The target was the general stress protein from Flavobacteriaceae, or possibly one domain of it.

Target sequence: MGLFDSFLHNETPKWPGFSLESMAQLEELIESSFSIPQLVFKHSTRCSISRYVLNDFISGYSFSAPDFGAWYLDLLNFRSISNAVAERLEVTHQSPQLLVIKNGKVVAHGSHEQINSLALSSFLN

Starting minibinder sequence: RRAAREAYNIFMKVYRRVEREGMSAKDAKKLMEKALKDAKKKYSDMTYRIARRMLEQYLQQLEQ

This is the structural model for those sequences.
Amino acid sequence: MGLFDSFLHNETPKWPGFSLESMAQLEELIESSFSIPQLVFKHSTRCSISRYVLNDFISGYSFSAPDFGAWYLDLLNFRSISNAVAERLEVTHQSPQLLVIKNGKVVAHGSHEQINSLALSSFLN
Amino acid sequence: RRAAREAYNIFMKVYRRVEREGMSAKDAKKLMEKALKDAKKKYSDMTYRIARRMLEQYLQQLEQ
């Protein structure tokens, strides 16, 4: 693998947490939010523009295990989970969208370019 | 609320010890496995799942 492969293939950075793929996980993260704030990043792999937003988010993410729980929601493959998120947390769906969840409620959200403007450190416990 | 608090306490006990002692990922994993085995006996399934999630994320960080 050459130097140009690394630059030309801006490979998908590894998500710094877990994938949200089930209702049981949604219940888990909502409960967890009473101790550690939870982040849900909603993203569609069908949209190339949202990929840049995702990559920017991952590359700028500087938090560790006790700071946030971080969840990636694949909107293409997990539409029913996305619907449940919108219903349970009473938030209008957008794509891409970042949700900050504390004490079982969305306390902040951003969509599109606004995602990377959220001051995540202000939501730490 | 109870499950979140219990899981946080389980996680933080392990986290503090691993950090204080500068444990390797290998030794930290053994400590985590013991903590989770004990937690499965003492706590609800929700508490266990949340604690396991927190410890798993921490182990991933240690292994990087």

All structures and changes in binding described here were predicted by computation, and none was measured.

The first trial replaced A with Q at position 3, in the binder's first helix, where the alanine rested against the target's E31. Predicted binding was unchanged, and the starting design remained the running best. The glutamine also rested on E31, its amide apparently finding no new partner.

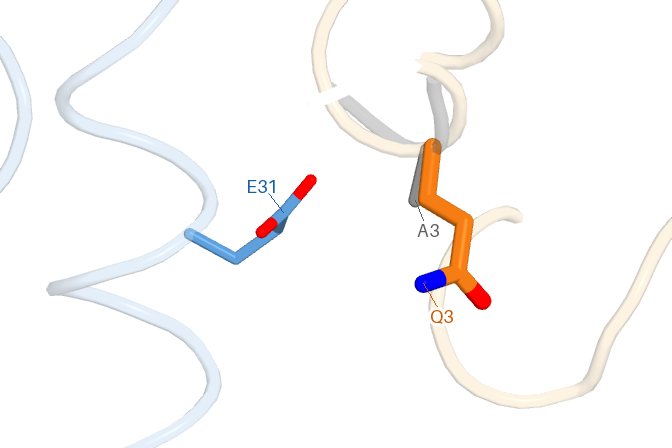
A to Q at position 3 beside target E31, with the old side chain gray, the new one orange and target residues blue. In every panel, a dashed line is a polar contact in that particular model; the text follows the consensus of the predictions, so the two can differ.

Trial 2 tested R to K at position 53, in the third helix. The arginine lay against the target's F18, E28 and W71 and formed a salt bridge with E28. The predicted loss was large, and no reliable bound arrangement emerged. Since lysine kept the charge, the site probably depended on arginine's reach and its flat guanidinium group, which can lie against aromatic rings while pairing with a carboxylate.

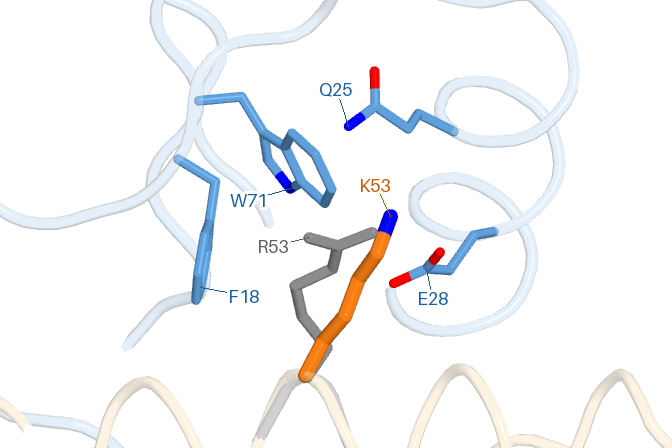
R to K at position 53, overlaid on the earlier pose, with target F18, E28 and W71.

One turn along that helix, trial 3 introduced Q to E at position 57, where the glutamine touched the target's F18 and A65. The replacement was computed to be strongly unfavorable, leaving the binder's placement uncertain. The two side chains are nearly identical in shape, so the likely cause was a negative charge beside nonpolar groups, or the loss of the amide as a hydrogen bond donor.

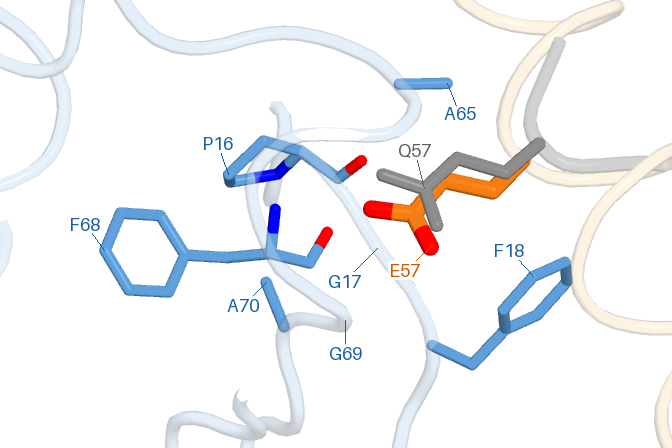
Q to E at position 57 among target F18, A65 and F68.

In trial 4, I to V at position 50 shortened a third-helix side chain that met the target's E31 and S32. The predicted effect was neutral, and isoleucine was retained. Valine reached both residues, suggesting that the extra carbon was dispensable. Nearby contacts shifted, with the binder's M46 leaving target E27 and E28 and its R49 meeting E28.

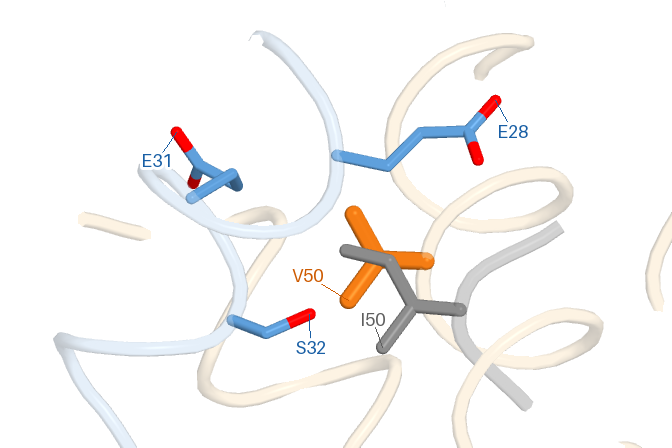
I to V at position 50 with target E28, E31 and S32.

Trial 5 made the replacement Y to W at position 58, also in the third helix, where tyrosine leaned on the target's A65. Predicted binding was reduced. Tryptophan touched the same alanine, so the contacts did not explain the loss.

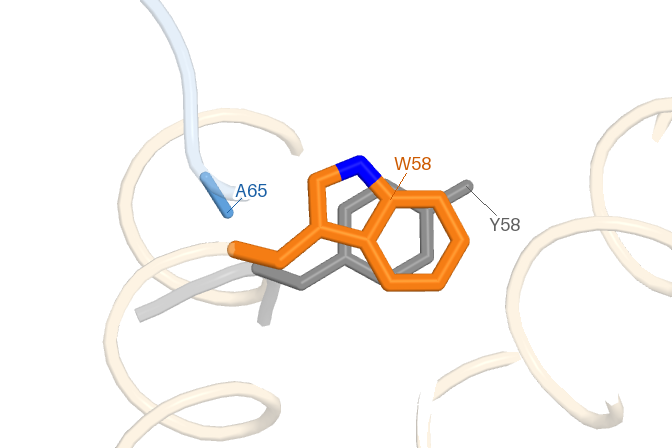
Y to W at position 58 beside target A65.

Trial 6 brought Y to W at position 8, in the first helix, whose tyrosine covered the target's S35 and I36. A large loss was predicted, and the complex could not be modelled with confidence. The broader indole may not have fitted where the single ring lay.

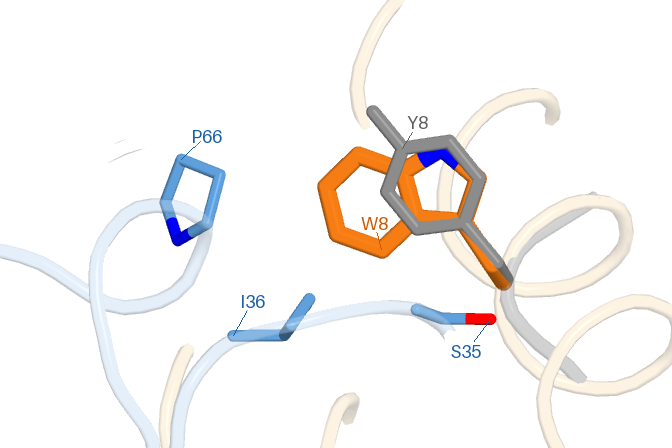
Y to W at position 8, overlaid on the earlier pose, with target S35, I36 and P66.

Further along the first helix, trial 7 tested Y to I at position 15, where the tyrosine sat against P66 in a target loop. The predicted effect was strongly negative. Isoleucine only grazed P66. Aromatic faces stack well on proline rings, and a shorter, branched side chain presumably could not supply that contact.

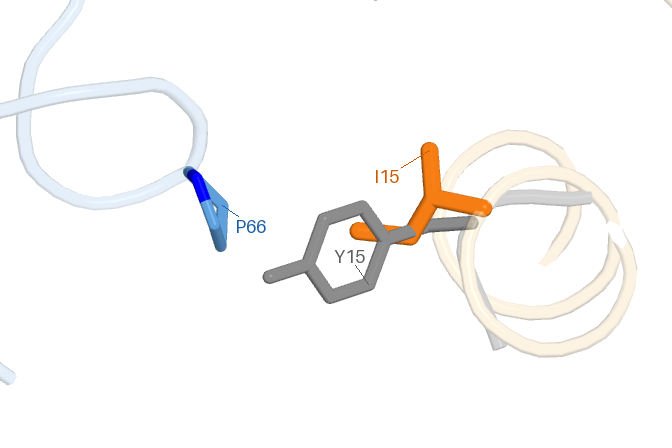
Y to I at position 15 beside target P66.

Trial 8 placed Q to R at position 61, late in the third helix. The glutamine touched the target's S64 and A65 and hydrogen bonded to the A65 backbone. No appreciable change in binding was predicted, and glutamine stayed. Arginine kept only the S64 contact, which suggested that the hydrogen bond, as glutamine made it, contributed little.

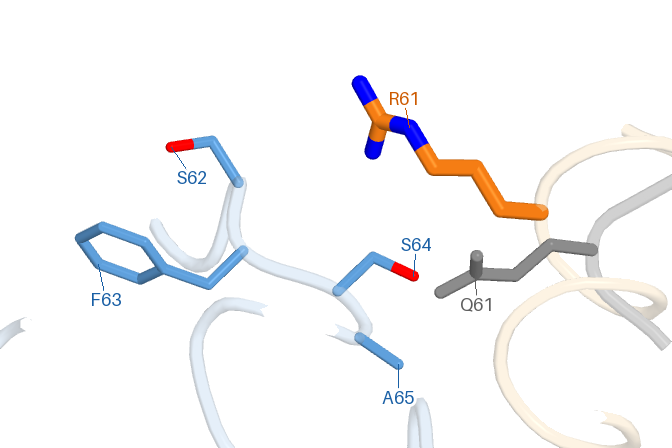
Q to R at position 61 with target S64 and A65.

In trial 9, M to V at position 46 altered a third-helix residue that stretched across the target's E27, E28 and E31. Predicted binding was sharply reduced. Valine made no lasting contact with the target, probably being too short to reach the nonpolar stems of these glutamates. The binder's A4 also lost its hydrogen bond to target S35, and a new salt bridge from binder R49 to target E28 did not compensate.

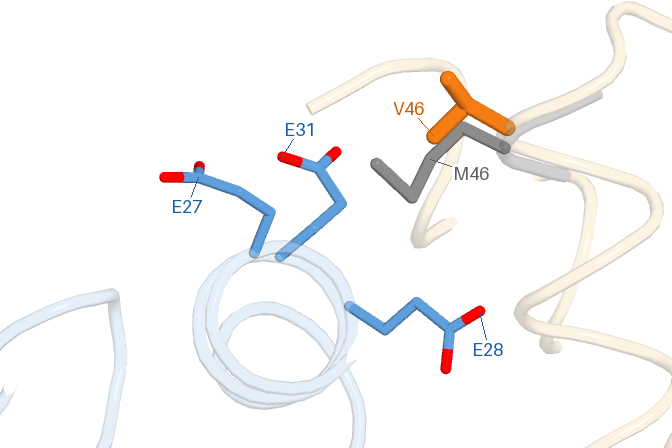
M to V at position 46 with target E27, E28 and E31.

Trial 10 returned to the first-helix alanine touching target E31, with A to L at position 3. This was computed to be unfavorable. Leucine still met E31, but the binder's M46 lost contact with that glutamate and its R1 traded a backbone hydrogen bond to it for a salt bridge. Binder R49 also paired with target E28. Because glutamine had been tolerated, branched, nonpolar bulk beside E31 seemed a likelier problem than size alone.

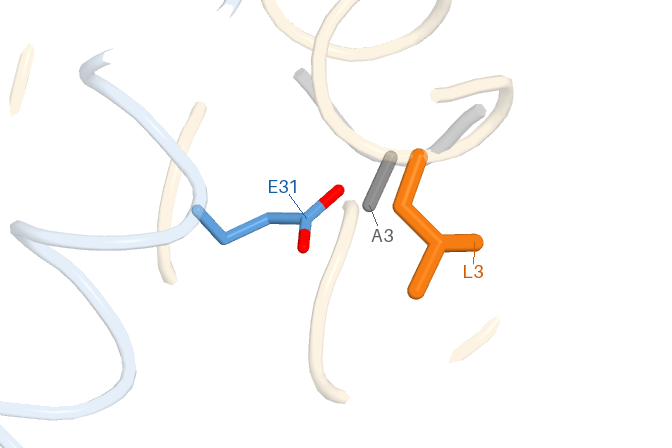
A to L at position 3 beside target E31.

Trial 11 tested R to S at position 1, in the binder's N-terminal loop. The arginine lay on the target's F34 and hydrogen bonded through its own backbone to E31. The result was a predicted loss. Serine touched F34 and hydrogen bonded to E31, but the binder's A3 and A4 lost their contacts with that glutamate. So small a residue may have seated the start of the helix less well.

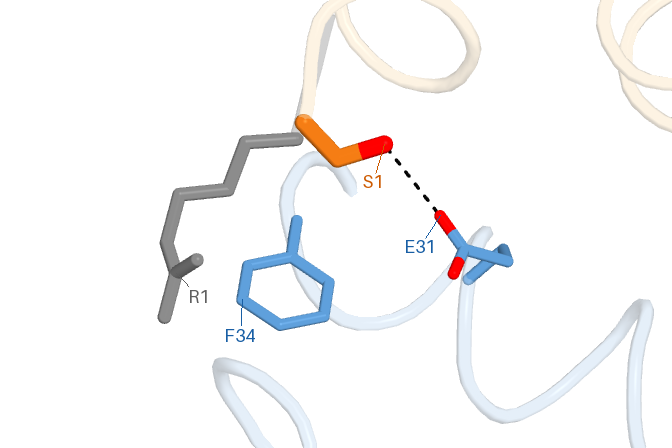
R to S at position 1 with target E31 and F34.

Trial 12 introduced T in place of A at position 4, in the first helix. This alanine nestled against the target's E31 and F34, with its backbone hydrogen bonded to E31 and S35. The predicted effect was severely negative, and no dependable pose was found. At such close range, there was probably little room beyond a methyl group.

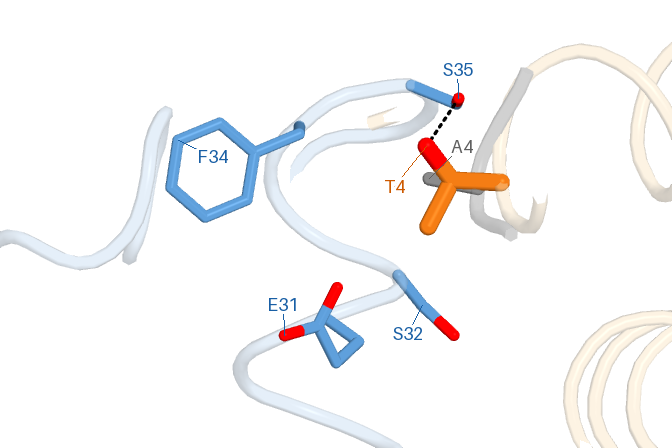
A to T at position 4 with target E31, F34 and S35.

Trial 13 made the replacement R to H at position 1, again exchanging the arginine that met target E31 and F34. Predicted binding was improved, and this variant became the running best. Histidine hydrogen bonded to E31 and lay against both E31 and F34, while the neighboring contacts survived. Its ring plausibly combined a polar edge for the glutamate with a flat surface that serine had lacked.

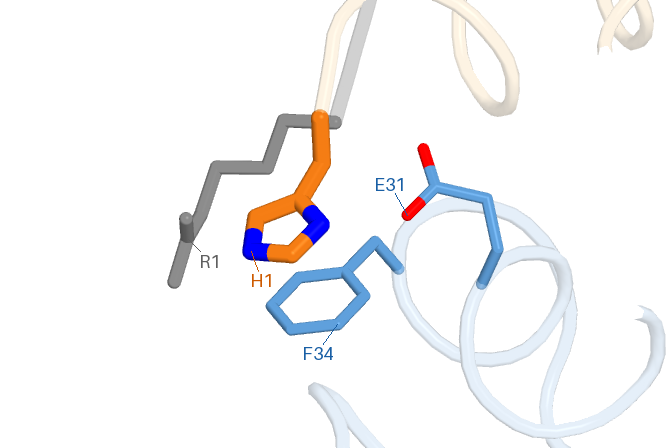
R to H at position 1 with target E31 and F34.

With H1 carried forward, trial 14 tested R to K at position 5, a first-helix residue whose backbone hydrogen bonded to the target's S35. Predicted binding was essentially unchanged, so arginine was kept. Lysine merely brushed S35, suggesting that this contact was peripheral.

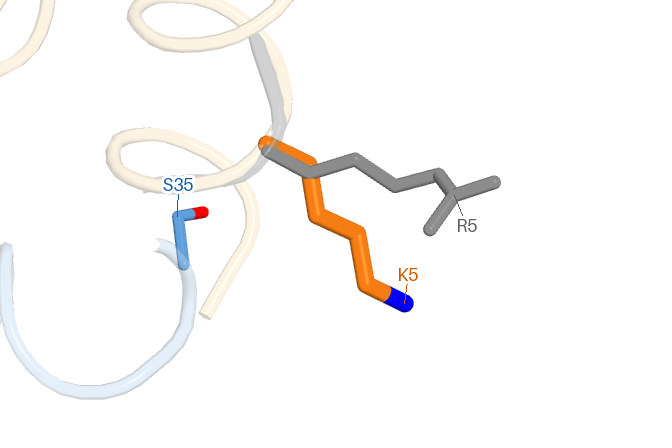
R to K at position 5 beside target S35.

In trial 15, A to K at position 4 put a long, charged side chain where alanine adjoined the target's E31, F34 and S35. It was computed to be highly unfavorable, with no trustworthy placement of the binder. Although lysine could in principle pair with E31, the result matched that for threonine and again pointed to a lack of space.

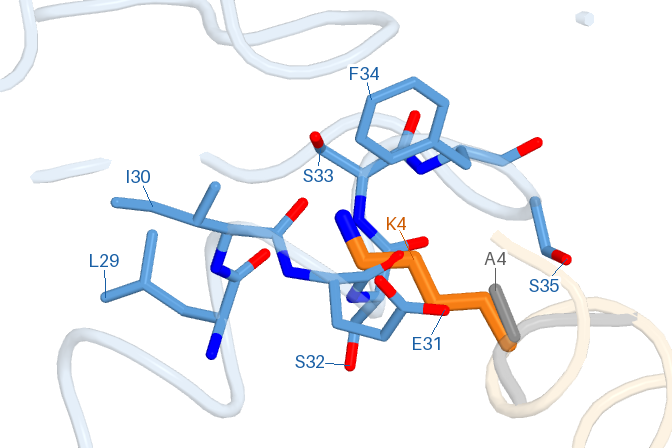
A to K at position 4, overlaid on the earlier pose, with target E31, F34 and S35.

Trial 16 tested Q to D at position 60, in the third helix, where glutamine only skimmed the target's G17 and F18. The predicted effect was negligible, and the running best stood. Aspartate had no persistent target contact, so this position probably lay at the margin of the interface.

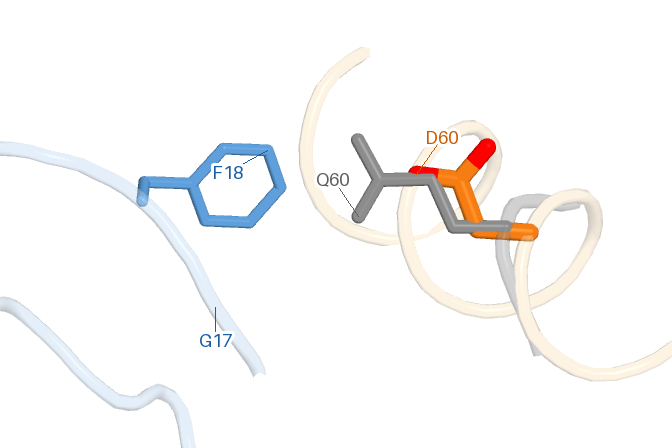
Q to D at position 60 near target G17 and F18.

Trial 17 made the replacement I to T at position 50, the third-helix contact with target E31 and S32. Predicted binding was greatly reduced, and the bound arrangement became uncertain. Threonine resembles the tolerated valine but carries a hydroxyl in place of a methyl, implying that this position needed a nonpolar side chain despite its polar partners.

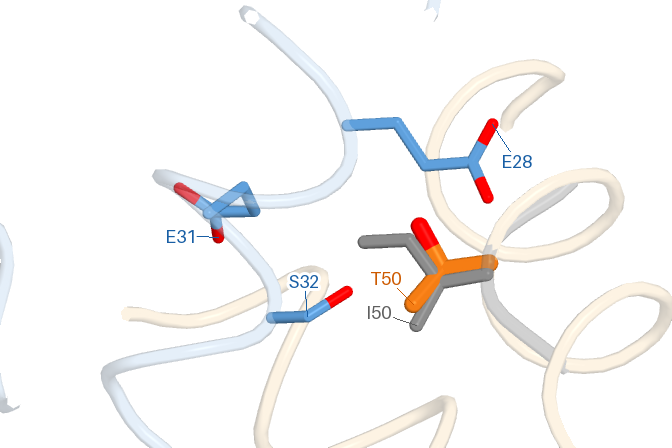
I to T at position 50, overlaid on the earlier pose, with target E28, E31 and S32.

Trial 18 introduced Q to E at position 61. In the running best, this third-helix glutamine touched the target's S64 and hydrogen bonded to the A65 backbone. A gain was predicted, and the replacement was kept. Glutamate touched both S64 and A65 and preserved the hydrogen bond. A carboxylate can accept such a bond from a backbone NH more strongly than an amide can, which may explain why glutamate helped while arginine made no difference.

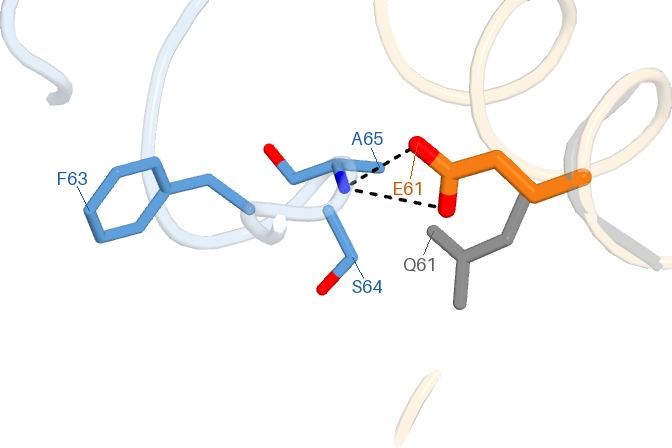
Q to E at position 61, with the old binder overlaid on the new pose, beside target F63, S64 and A65.

The best design overall thus carried two replacements, R to H at position 1 and Q to E at position 61. Its interface was modelled with confidence, and its predicted binding was much improved over that of the starting design.

Final sequence: HRAAREAYNIFMKVYRRVEREGMSAKDAKKLMEKALKDAKKKYSDMTYRIARRMLEQYLQELEQ

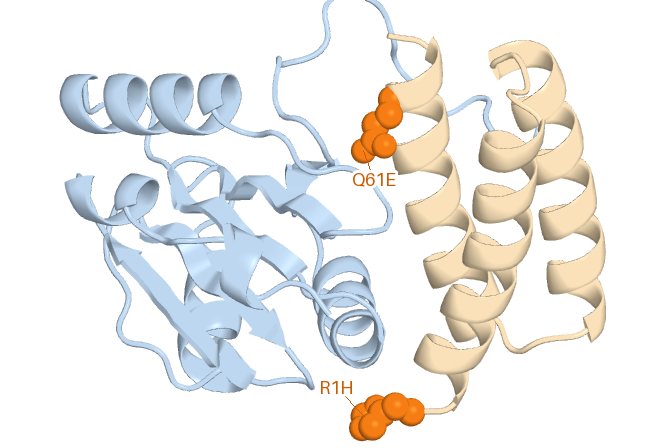
The final complex, with the target pale blue, the binder pale orange and the side chains that differ from the start as orange spheres.

The predictions favored a binder that fitted closely against two parts of the target. Along the target helix bearing E27, E28, E31, F34 and S35, they favored histidine at binder position 1, a very small residue at 4, tyrosine at 8, a long nonpolar side chain at 46, and isoleucine or valine at 50. Arginine at 53 linked the target's E28 to its aromatic F18 and W71. At the target loop containing S64, A65 and P66, they favored tyrosines at binder positions 15 and 58, a hydrogen bond acceptor at 61, preferably glutamate, and neutral glutamine at 57, which in the final model also bonded to the target's F68 backbone.

Binder positions 5 and 60 appeared more forgiving. The predictions argued against enlarging position 4, tryptophan at 8 or 58, shorter side chains at 15 or 46, leucine at 3, serine at 1, a polar group at 50, lysine at 53 and a negative charge at 57. Although the target's helix was rich in glutamates, shape and nonpolar contact appeared to matter at least as much as opposite charge.